Minibinder variants against a bacterial ketosteroid isomerase-like protein

The target is a bacterial ketosteroid isomerase-like protein with the sequence: MSAEQNKAIVASFWQAFSTAKYDQALDHLDDQEFTWWIAGDKANFPLAGNRNKAEFAELLYGVADSCEDGITMTPSAWTVEGDRVAMEAESYAVVNGKVYNNLYHFLIVVKNGKIRQVKEYLDTTHASAVLC

The starting minibinder is: MTKEEREELRLIAKEAFLAGMKELREAKRELREAEASGSGNKEEIERLKRLIKELREDSDKLWEMVMLFNN

The predicted pose of the binder on its target:
């Protein structure tokens, strides 16, 4: 698939995510080979680490339940080469009356029309303070 | 278009998308409250359902605008 097609798959994932269509978002992830990695030190940021699809789905629904009106992830910039889709983005949510507004960099690998790998980089201090 | 002009349009589109999603969330909450009360006005419930449909359609359009002005 072209780099442009891979970008479109990733954008479709984030549209479903940001409009709270979580089952549709999860359908973009490969059923057999999938890893979502979150950067950070687990001692200070318990969400850090690798998750397979089922573990990521549990995290996603857990975070969504903590957000009064869901969580949005809006892209701002893209760099795409072959299977590798890099995206700068910004989140917004309200969690227990607190605003969660973080900045991210994602590196996402797409193979055969499915997301195979996600590397998530973010401000772990802000995420820990609001989500943990 | 300059980089600065594109960034300004992206921020406008992002703010519009976020505002639209906030309106959608508020309308959904109002509908749930009206239906749960058992005393909800049928006209108000139908108004909220129409509003929610419009806001969902608008959110998809605003998402496309955010994408249009990404770098």
């Amino acid at each position: 698939m072209s780099a442009e097609q891979n970008k479109a798959i990733v954008a479709s994932f984030w549209q479903a995510f940001s409009t709270a269509k979580y089952d549709q978002a999860l359908d973009h992830l490969d059923d057999q080979e999938f890893t979502w990695w979150i950067a950070g030190d687990k001692a200070n940021f318990p969400l850090a680490g690798n998750r397979n699809k089922a573990e990521f789905a549990e995290l996603l629904y857990g975070v969504a339940d903590s957000c009064e009106d869901g969580i949005t992830m809006t892209p701002s910039a893209w760099t795409v080469e072959g299977d590798r889709v890099a995206m700068e983005a910004e989140s917004y949510a309200v969690v227990n009356g607190k605003v969660y507004n973080n900045l991210y960099h994602f590196l996402i690998v797409v193979k055969n029309g499915k997301i195979r790998q996600v590397k998530e980089y973010l401000d772990t201090t802000h995420a820990s303070a609001v989500l943990c | 278009m300059t980089k600065e002009e594109r960034e300004e349009l992206r921020l406008i589109a992002k703010e519009a998308f976020l505002a639209g999603m906030k309106e959608l969330r508020e309308a959904k909450r109002e509908l749930r409250e009206a239906e749960a009360s058992g005393s909800g006005n049928k006209e108000e419930i139908e108004r909220l359902k129409r509003l929610i449909k419009e806001l969902r359609e608008d959110s998809d359009k605003l998402w496309e605008m955010v994408m249009l002005f990404n770098n």

All structures and effects here are computed predictions, and none has been confirmed by experiment.

With the starting design as the baseline, the first variant changes Val66 to Glu in the binder's second helix, where the valine only grazes target Pro75. This is expected to hurt badly. The binder no longer has a reliable predicted placement, probably because a charged group is costly to bury beside a proline ring.

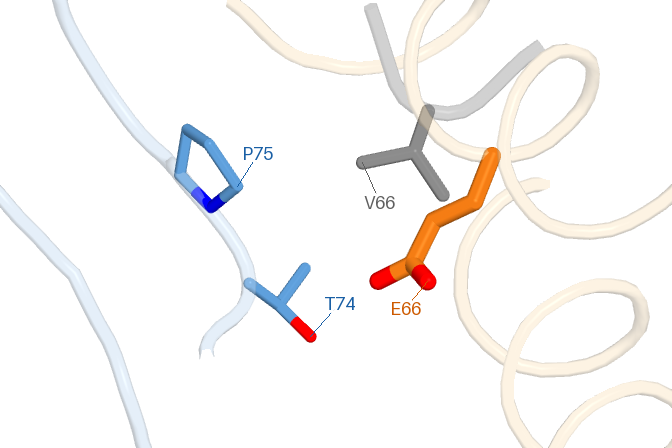
Val66 to Glu near target Thr74 and Pro75, with the old side chain in gray, the new one in orange and target residues in blue. In every panel, a dashed line is a polar contact in that particular model; only those that persist from model to model count as bonds in the text.

Arg10 to Lys alters a first-helix residue that rests against target Ser76. The mutation is expected to hurt. Lysine makes a hydrogen bond to the Ser76 backbone, but the binder's tail loosens: Asn70 stops packing against target Trp78, and Asn71 loses contacts with target Ser76 and Ala77. Arginine's broad, flat tip may help seat the tail in a way that charge alone cannot.

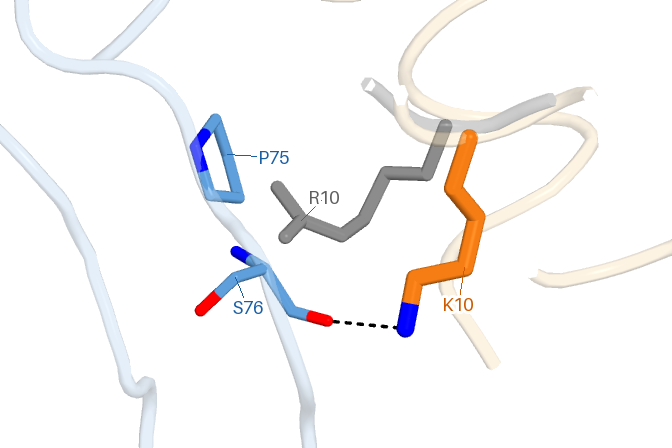
Arg10 to Lys beside target Pro75 and Ser76.

Phe17 to Tyr adds a hydroxyl to a first-helix ring that lies against target Ser18, Thr19, Thr72 and Thr74. It is expected to hurt severely, and no dependable complex emerges. The ring sits where a target helix meets a strand, and there may be no room there for an extra polar group.

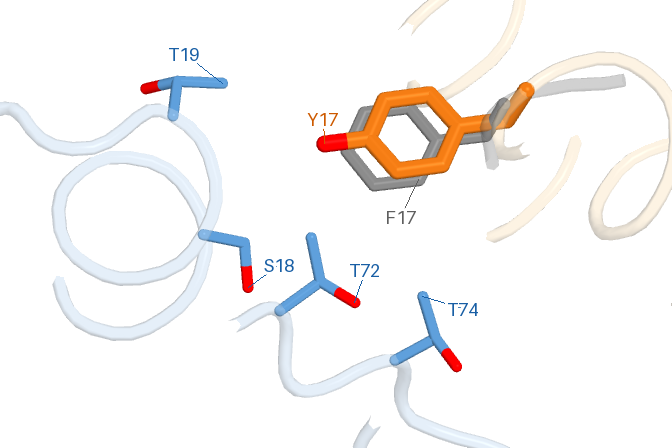
Phe17 to Tyr, laid onto the baseline pose, with target Ser18, Thr19, Thr72 and Thr74.

Met21 to Arg replaces a first-helix side chain that touches target Thr19. Little difference is expected, and methionine stays. Arginine keeps that contact and adds a salt bridge to target Asp69, but binder Asp60, Met67 and Asn71 lose contacts with target Gln15, Ala11 and Trp78 respectively, which may cancel the gain.

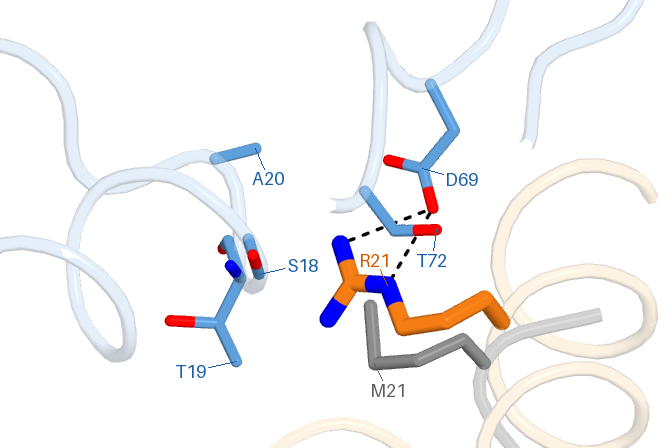
Met21 to Arg with target Thr19, Asp69 and their neighbours.

Phe17 to Val puts a small branched side chain in place of the ring that meets target Ser18, Thr19, Thr72 and Thr74. This is expected to hurt greatly. The binder's position becomes uncertain, likely because valine, although hydrophobic, is too short to span the target's helix and strand.

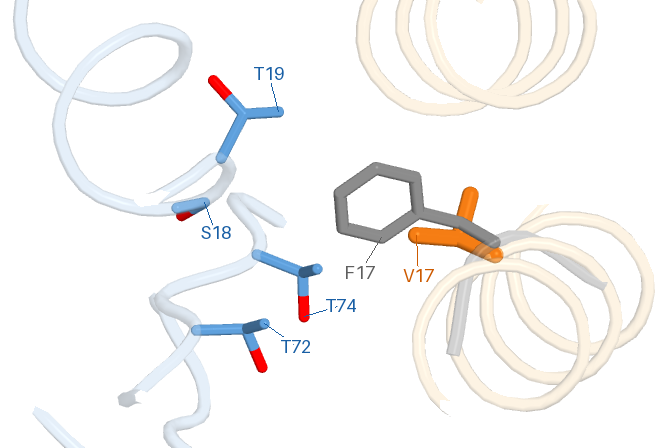
Phe17 to Val, laid onto the baseline pose, among target Ser18, Thr19, Thr72 and Thr74.

Arg10 to Asn shortens and neutralizes the side chain lying on target Ser76. The change is expected to hurt a great deal. Asparagine makes no lasting target contact, while binder Asn70 loses its packing on target Pro75 and binder Asn71 its hold on target Ser76 and Ala77. Both replacements suggest that Arg10 supports the binder's tail.

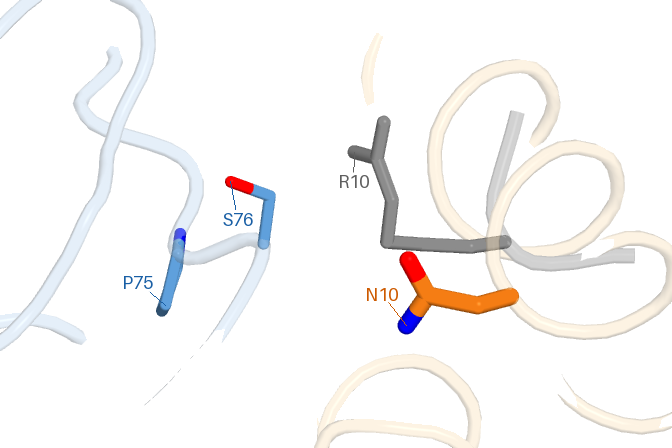
Arg10 to Asn beside target Pro75 and Ser76.

Lys22 to Glu reverses the charge at a first-helix position with no consistent target contact. It is expected to help, and the variant becomes the baseline. The glutamate also has no steady partner, though binder Val66 now packs against target Thr74. The contacts do not directly explain the gain.

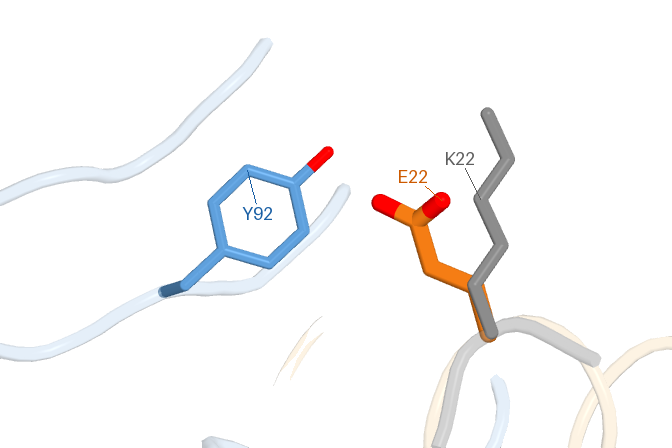
Lys22 to Glu with target Tyr92.

Asp60 to Thr and Trp63 to Ser come together in the second helix. The aspartate hydrogen-bonds to target Gln15 and pairs with target Lys21, and the tryptophan lies against target Trp14, Gln15, Ser18 and Pro75. The pair is expected to hurt severely, leaving no trustworthy pose. Losing the large ring is a plausible cause, but this variant cannot separate the mutations.

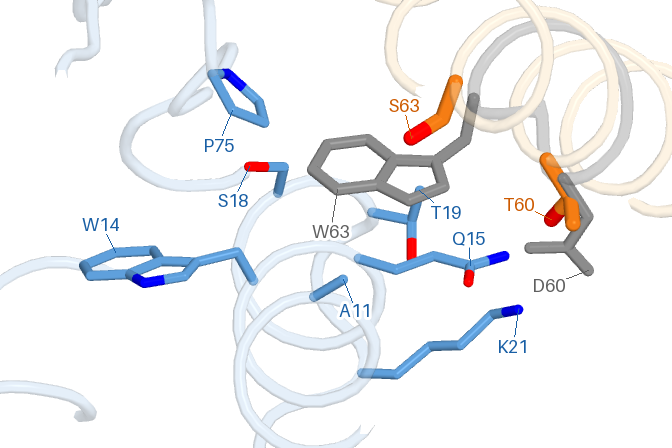
Asp60 to Thr and Trp63 to Ser, laid onto the baseline pose, near target Trp14, Gln15, Ser18, Lys21 and Pro75.

Trp63 to Asn alone replaces the ring that covers target Trp14, Gln15, Ser18 and Pro75. This is expected to hurt badly. The binder cannot be placed reliably even with its Asp60 intact, which suggests that this patch needs a broad surface that a small polar side chain cannot supply.

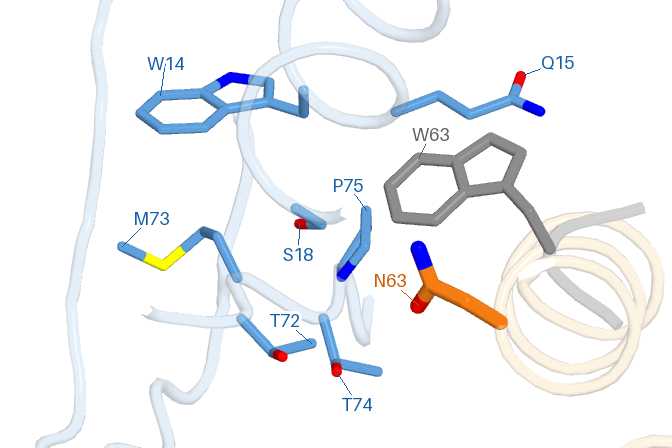
Trp63 to Asn with target Trp14, Gln15, Ser18 and Thr72 through Pro75.

Arg25 to Lys changes a first-helix residue that, in the baseline, only brushes target Glu68 and Asp69. It is expected to help and is carried forward. Lysine packs along target Asp69 and hydrogen-bonds to the backbone of target Gly70. Binder Glu22 and Val66 gain contacts with target Tyr92 and Pro75 respectively, although binder Lys28 loses its salt bridge to target Asp69. The slimmer side chain probably fits this acidic loop better.

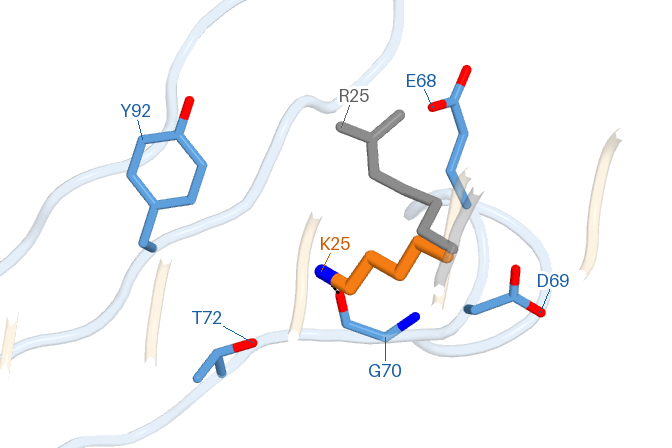
Arg25 to Lys beside target Glu68, Asp69 and Gly70.

Lys25 to Ala trims the side chain that reaches target Asp69 and Gly70. This is expected to hurt substantially. Alanine still touches Asp69 but loses the hydrogen bond, and binder Glu22, Arg32 and Val66 lose contacts with target Tyr92, Asp69 and Thr74 respectively. A polar group here may steady the whole binder against the loop.

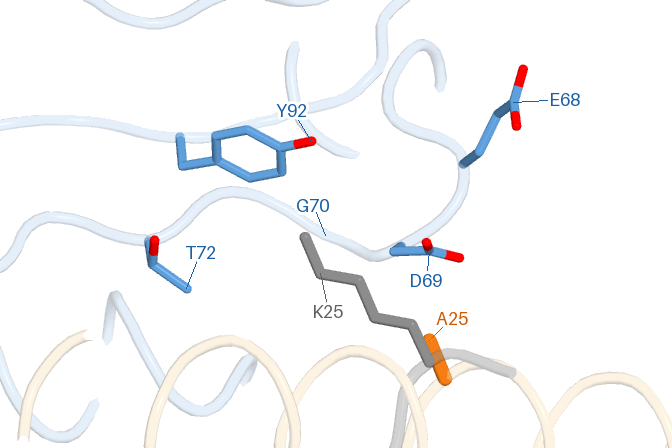
Lys25 to Ala beside target Glu68, Asp69 and Gly70.

Asp60 to Val is paired with Asn70 to Ser. The aspartate engages target Gln15 and Lys21, while the asparagine, in the binder's tail, touches target Pro75, Ser76 and Trp78 and hydrogen-bonds to Trp78 and the Pro75 backbone. The result is expected to be about neutral, so neither is kept. Valine loses the salt bridge but bonds to Gln15 through its backbone, and serine retains the Trp78 bond and the packing on Pro75 and Ser76. Gains and losses elsewhere may balance out.

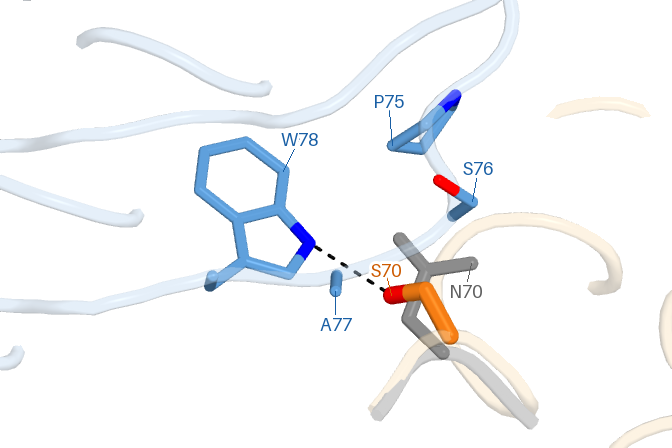
Asn70 to Ser with target Pro75, Ser76, Ala77 and Trp78.

Asp60 to Tyr puts an aromatic ring in place of the acid that bonds to target Gln15 and Lys21. It is expected to hurt greatly. The binder adopts a different pose, with the tyrosine against target Ala54, Glu55 and Glu58. Since the valine-containing variant tolerates losing the salt bridge, bulk is the likelier problem.

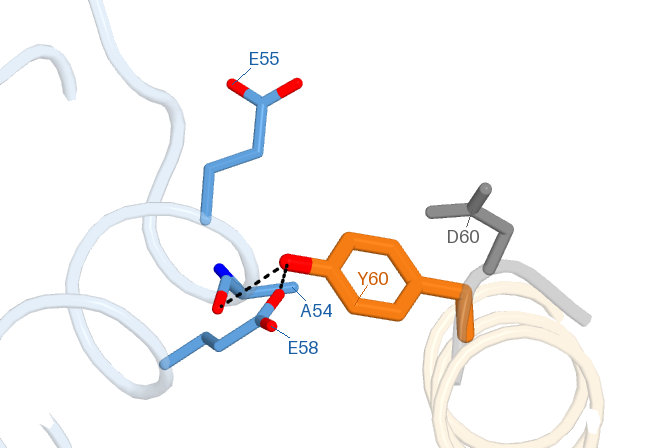
Asp60 to Tyr, with the baseline binder laid onto the new pose, near target Ala54, Glu55 and Glu58.

Phe17 to Val is also tried on the current baseline, where the ring touches target Ser18, Thr19 and Thr72. Again it is expected to hurt severely, with no convincing placement. The mutations at binder positions 22 and 25 apparently cannot make up for the missing ring.

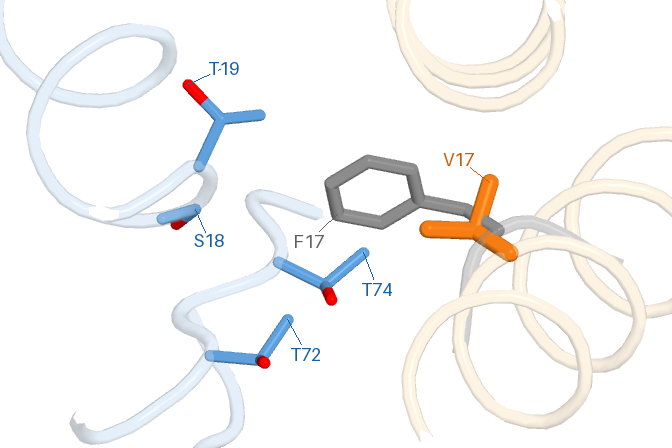
Phe17 to Val, laid onto the baseline pose, with target Ser18, Thr19, Thr72 and Thr74.

Arg32 to Ile and Glu64 to Gln alter the first and second helices. The arginine forms a salt bridge with target Asp69, and the glutamate has no regular target partner. No real change is expected, and the baseline stands. Isoleucine makes no steady contact, while glutamine packs against and hydrogen-bonds to target Gln15, so one interaction may simply replace another.

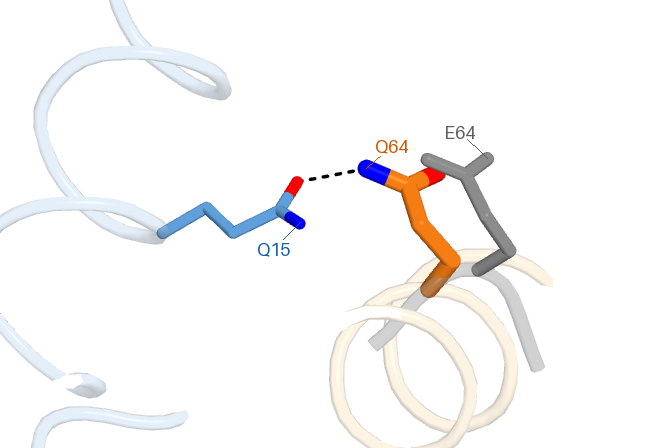
Glu64 to Gln beside target Gln15.

Met67 to Tyr is combined with Asn70 to Ser. The methionine, in the second helix, lies on target Ala11 and Trp78, and the asparagine contacts target Pro75, Ser76 and Trp78. Together they are expected to help, and both enter the baseline. Tyrosine keeps methionine's partners and also reaches target Lys7, while serine preserves the hydrogen bond to Trp78. Elsewhere, binder Arg10 gains a bond to the target's Pro75 backbone and binder Arg32 pairs with target Glu68, though binder Lys25 loses its bond to target Gly70. The ring may cover this surface more fully, but neither mutation is tested alone.

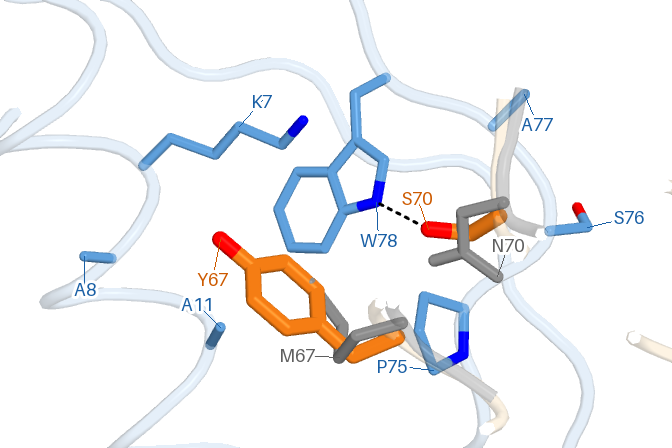
Met67 to Tyr and Asn70 to Ser with target Lys7, Ala11 and Pro75 through Trp78.

Lys25 to Asn removes the charge from a residue now resting on target Asp69. It is expected to make little difference, and lysine stays. Asparagine packs against Asp69 and hydrogen-bonds to its backbone, while binder Arg29 gains a salt bridge to it. Set beside alanine, this suggests that polarity and fit matter more here than charge.

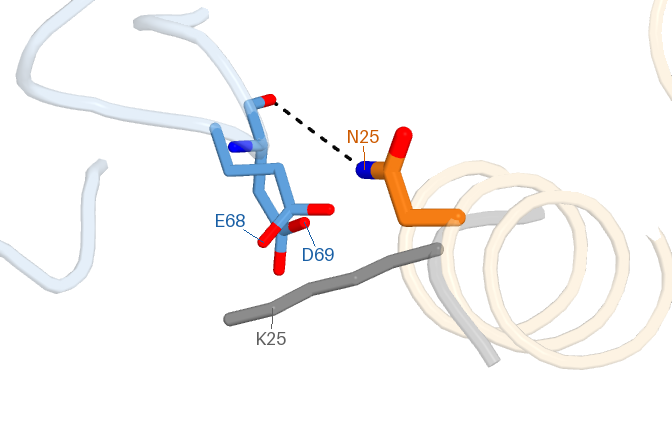
Lys25 to Asn beside target Glu68 and Asp69.

Met21 to Tyr enlarges a residue now in only light contact with target Ser18, Thr19, Asp69 and Thr72. The expected effect is roughly neutral, and the mutation is not kept. Tyrosine packs against target Asp69, Thr72, Tyr92 and Ala93 and bonds to the target backbone at Gly70 and Val94. However, binder Phe17 leaves target Ser18 and Thr19, and binder Leu18 leaves target Thr72, so the new contacts seem to come at the expense of existing ones.

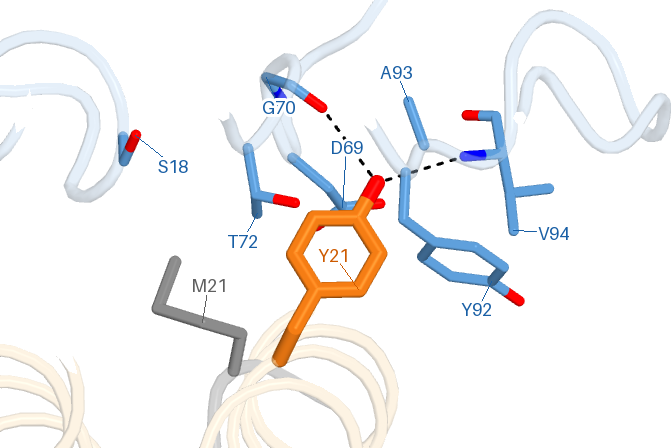
Met21 to Tyr with target Asp69, Gly70, Thr72 and Tyr92 through Val94.

Phe17 to Tyr is paired with Ser70 to Ile. The ring sits against target Ser18, Thr19, Thr72 and Thr74, and the serine touches target Pro75 and Ser76 and bonds to target Trp78. The combination is expected to hurt badly, and no reliable pose results. Tyr17 alone does similar damage in the starting design, so the isoleucine's share is unknown.

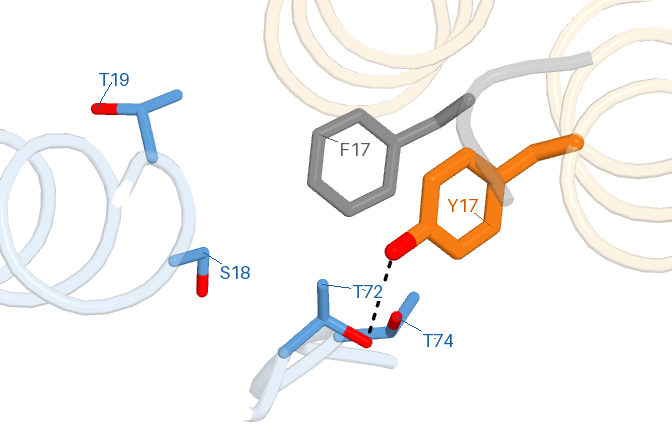
Phe17 to Tyr among target Ser18, Thr19, Thr72 and Thr74.

The best design carries Lys22 to Glu, Arg25 to Lys, Met67 to Tyr and Asn70 to Ser, which together are expected to help greatly relative to the start. Its sequence is: MTKEEREELRLIAKEAFLAGMEELKEAKRELREAEASGSGNKEEIERLKRLIKELREDSDKLWEMVYLFSN

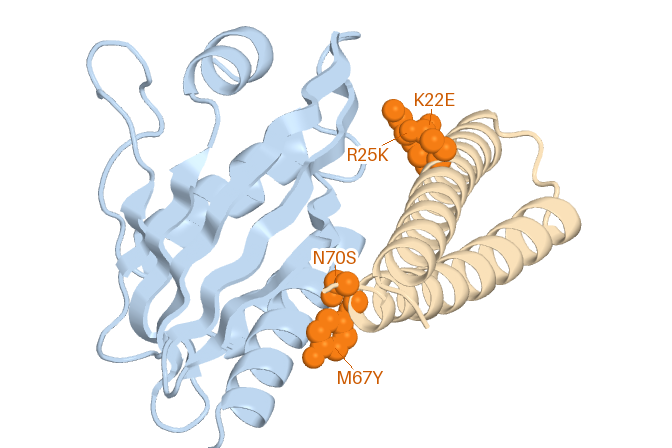
The final complex, with the target in pale blue, the binder in pale orange and the side chains that differ from the start as orange spheres.

The predictions favor a binder with aromatic anchors between the target's helix and its neighbouring strand: Phe17 against target Ser18, Thr19, Thr72 and Thr74, and Trp63 against target Ala11, Trp14, Gln15 and Pro75. Nearby, they favor nonpolar Val66 over target Thr74 and Pro75, Arg10 at target Ser76, and the combination of Tyr67 and Ser70 around target Trp78. Facing the target's acidic Glu68 and Asp69 loop, binder position 25 does best with a polar side chain such as lysine or asparagine. Glutamate is preferred to lysine at binder position 22, for unclear reasons.

On the binder, the predictions argue against shrinking either anchor, adding a hydroxyl to Phe17, replacing Arg10 with lysine or asparagine, or placing glutamate at 66, alanine at 25 or a bulky ring at 60. Extra contacts from binder positions 21 and 64 bring no predicted gain in these variants, where other contacts are lost in exchange.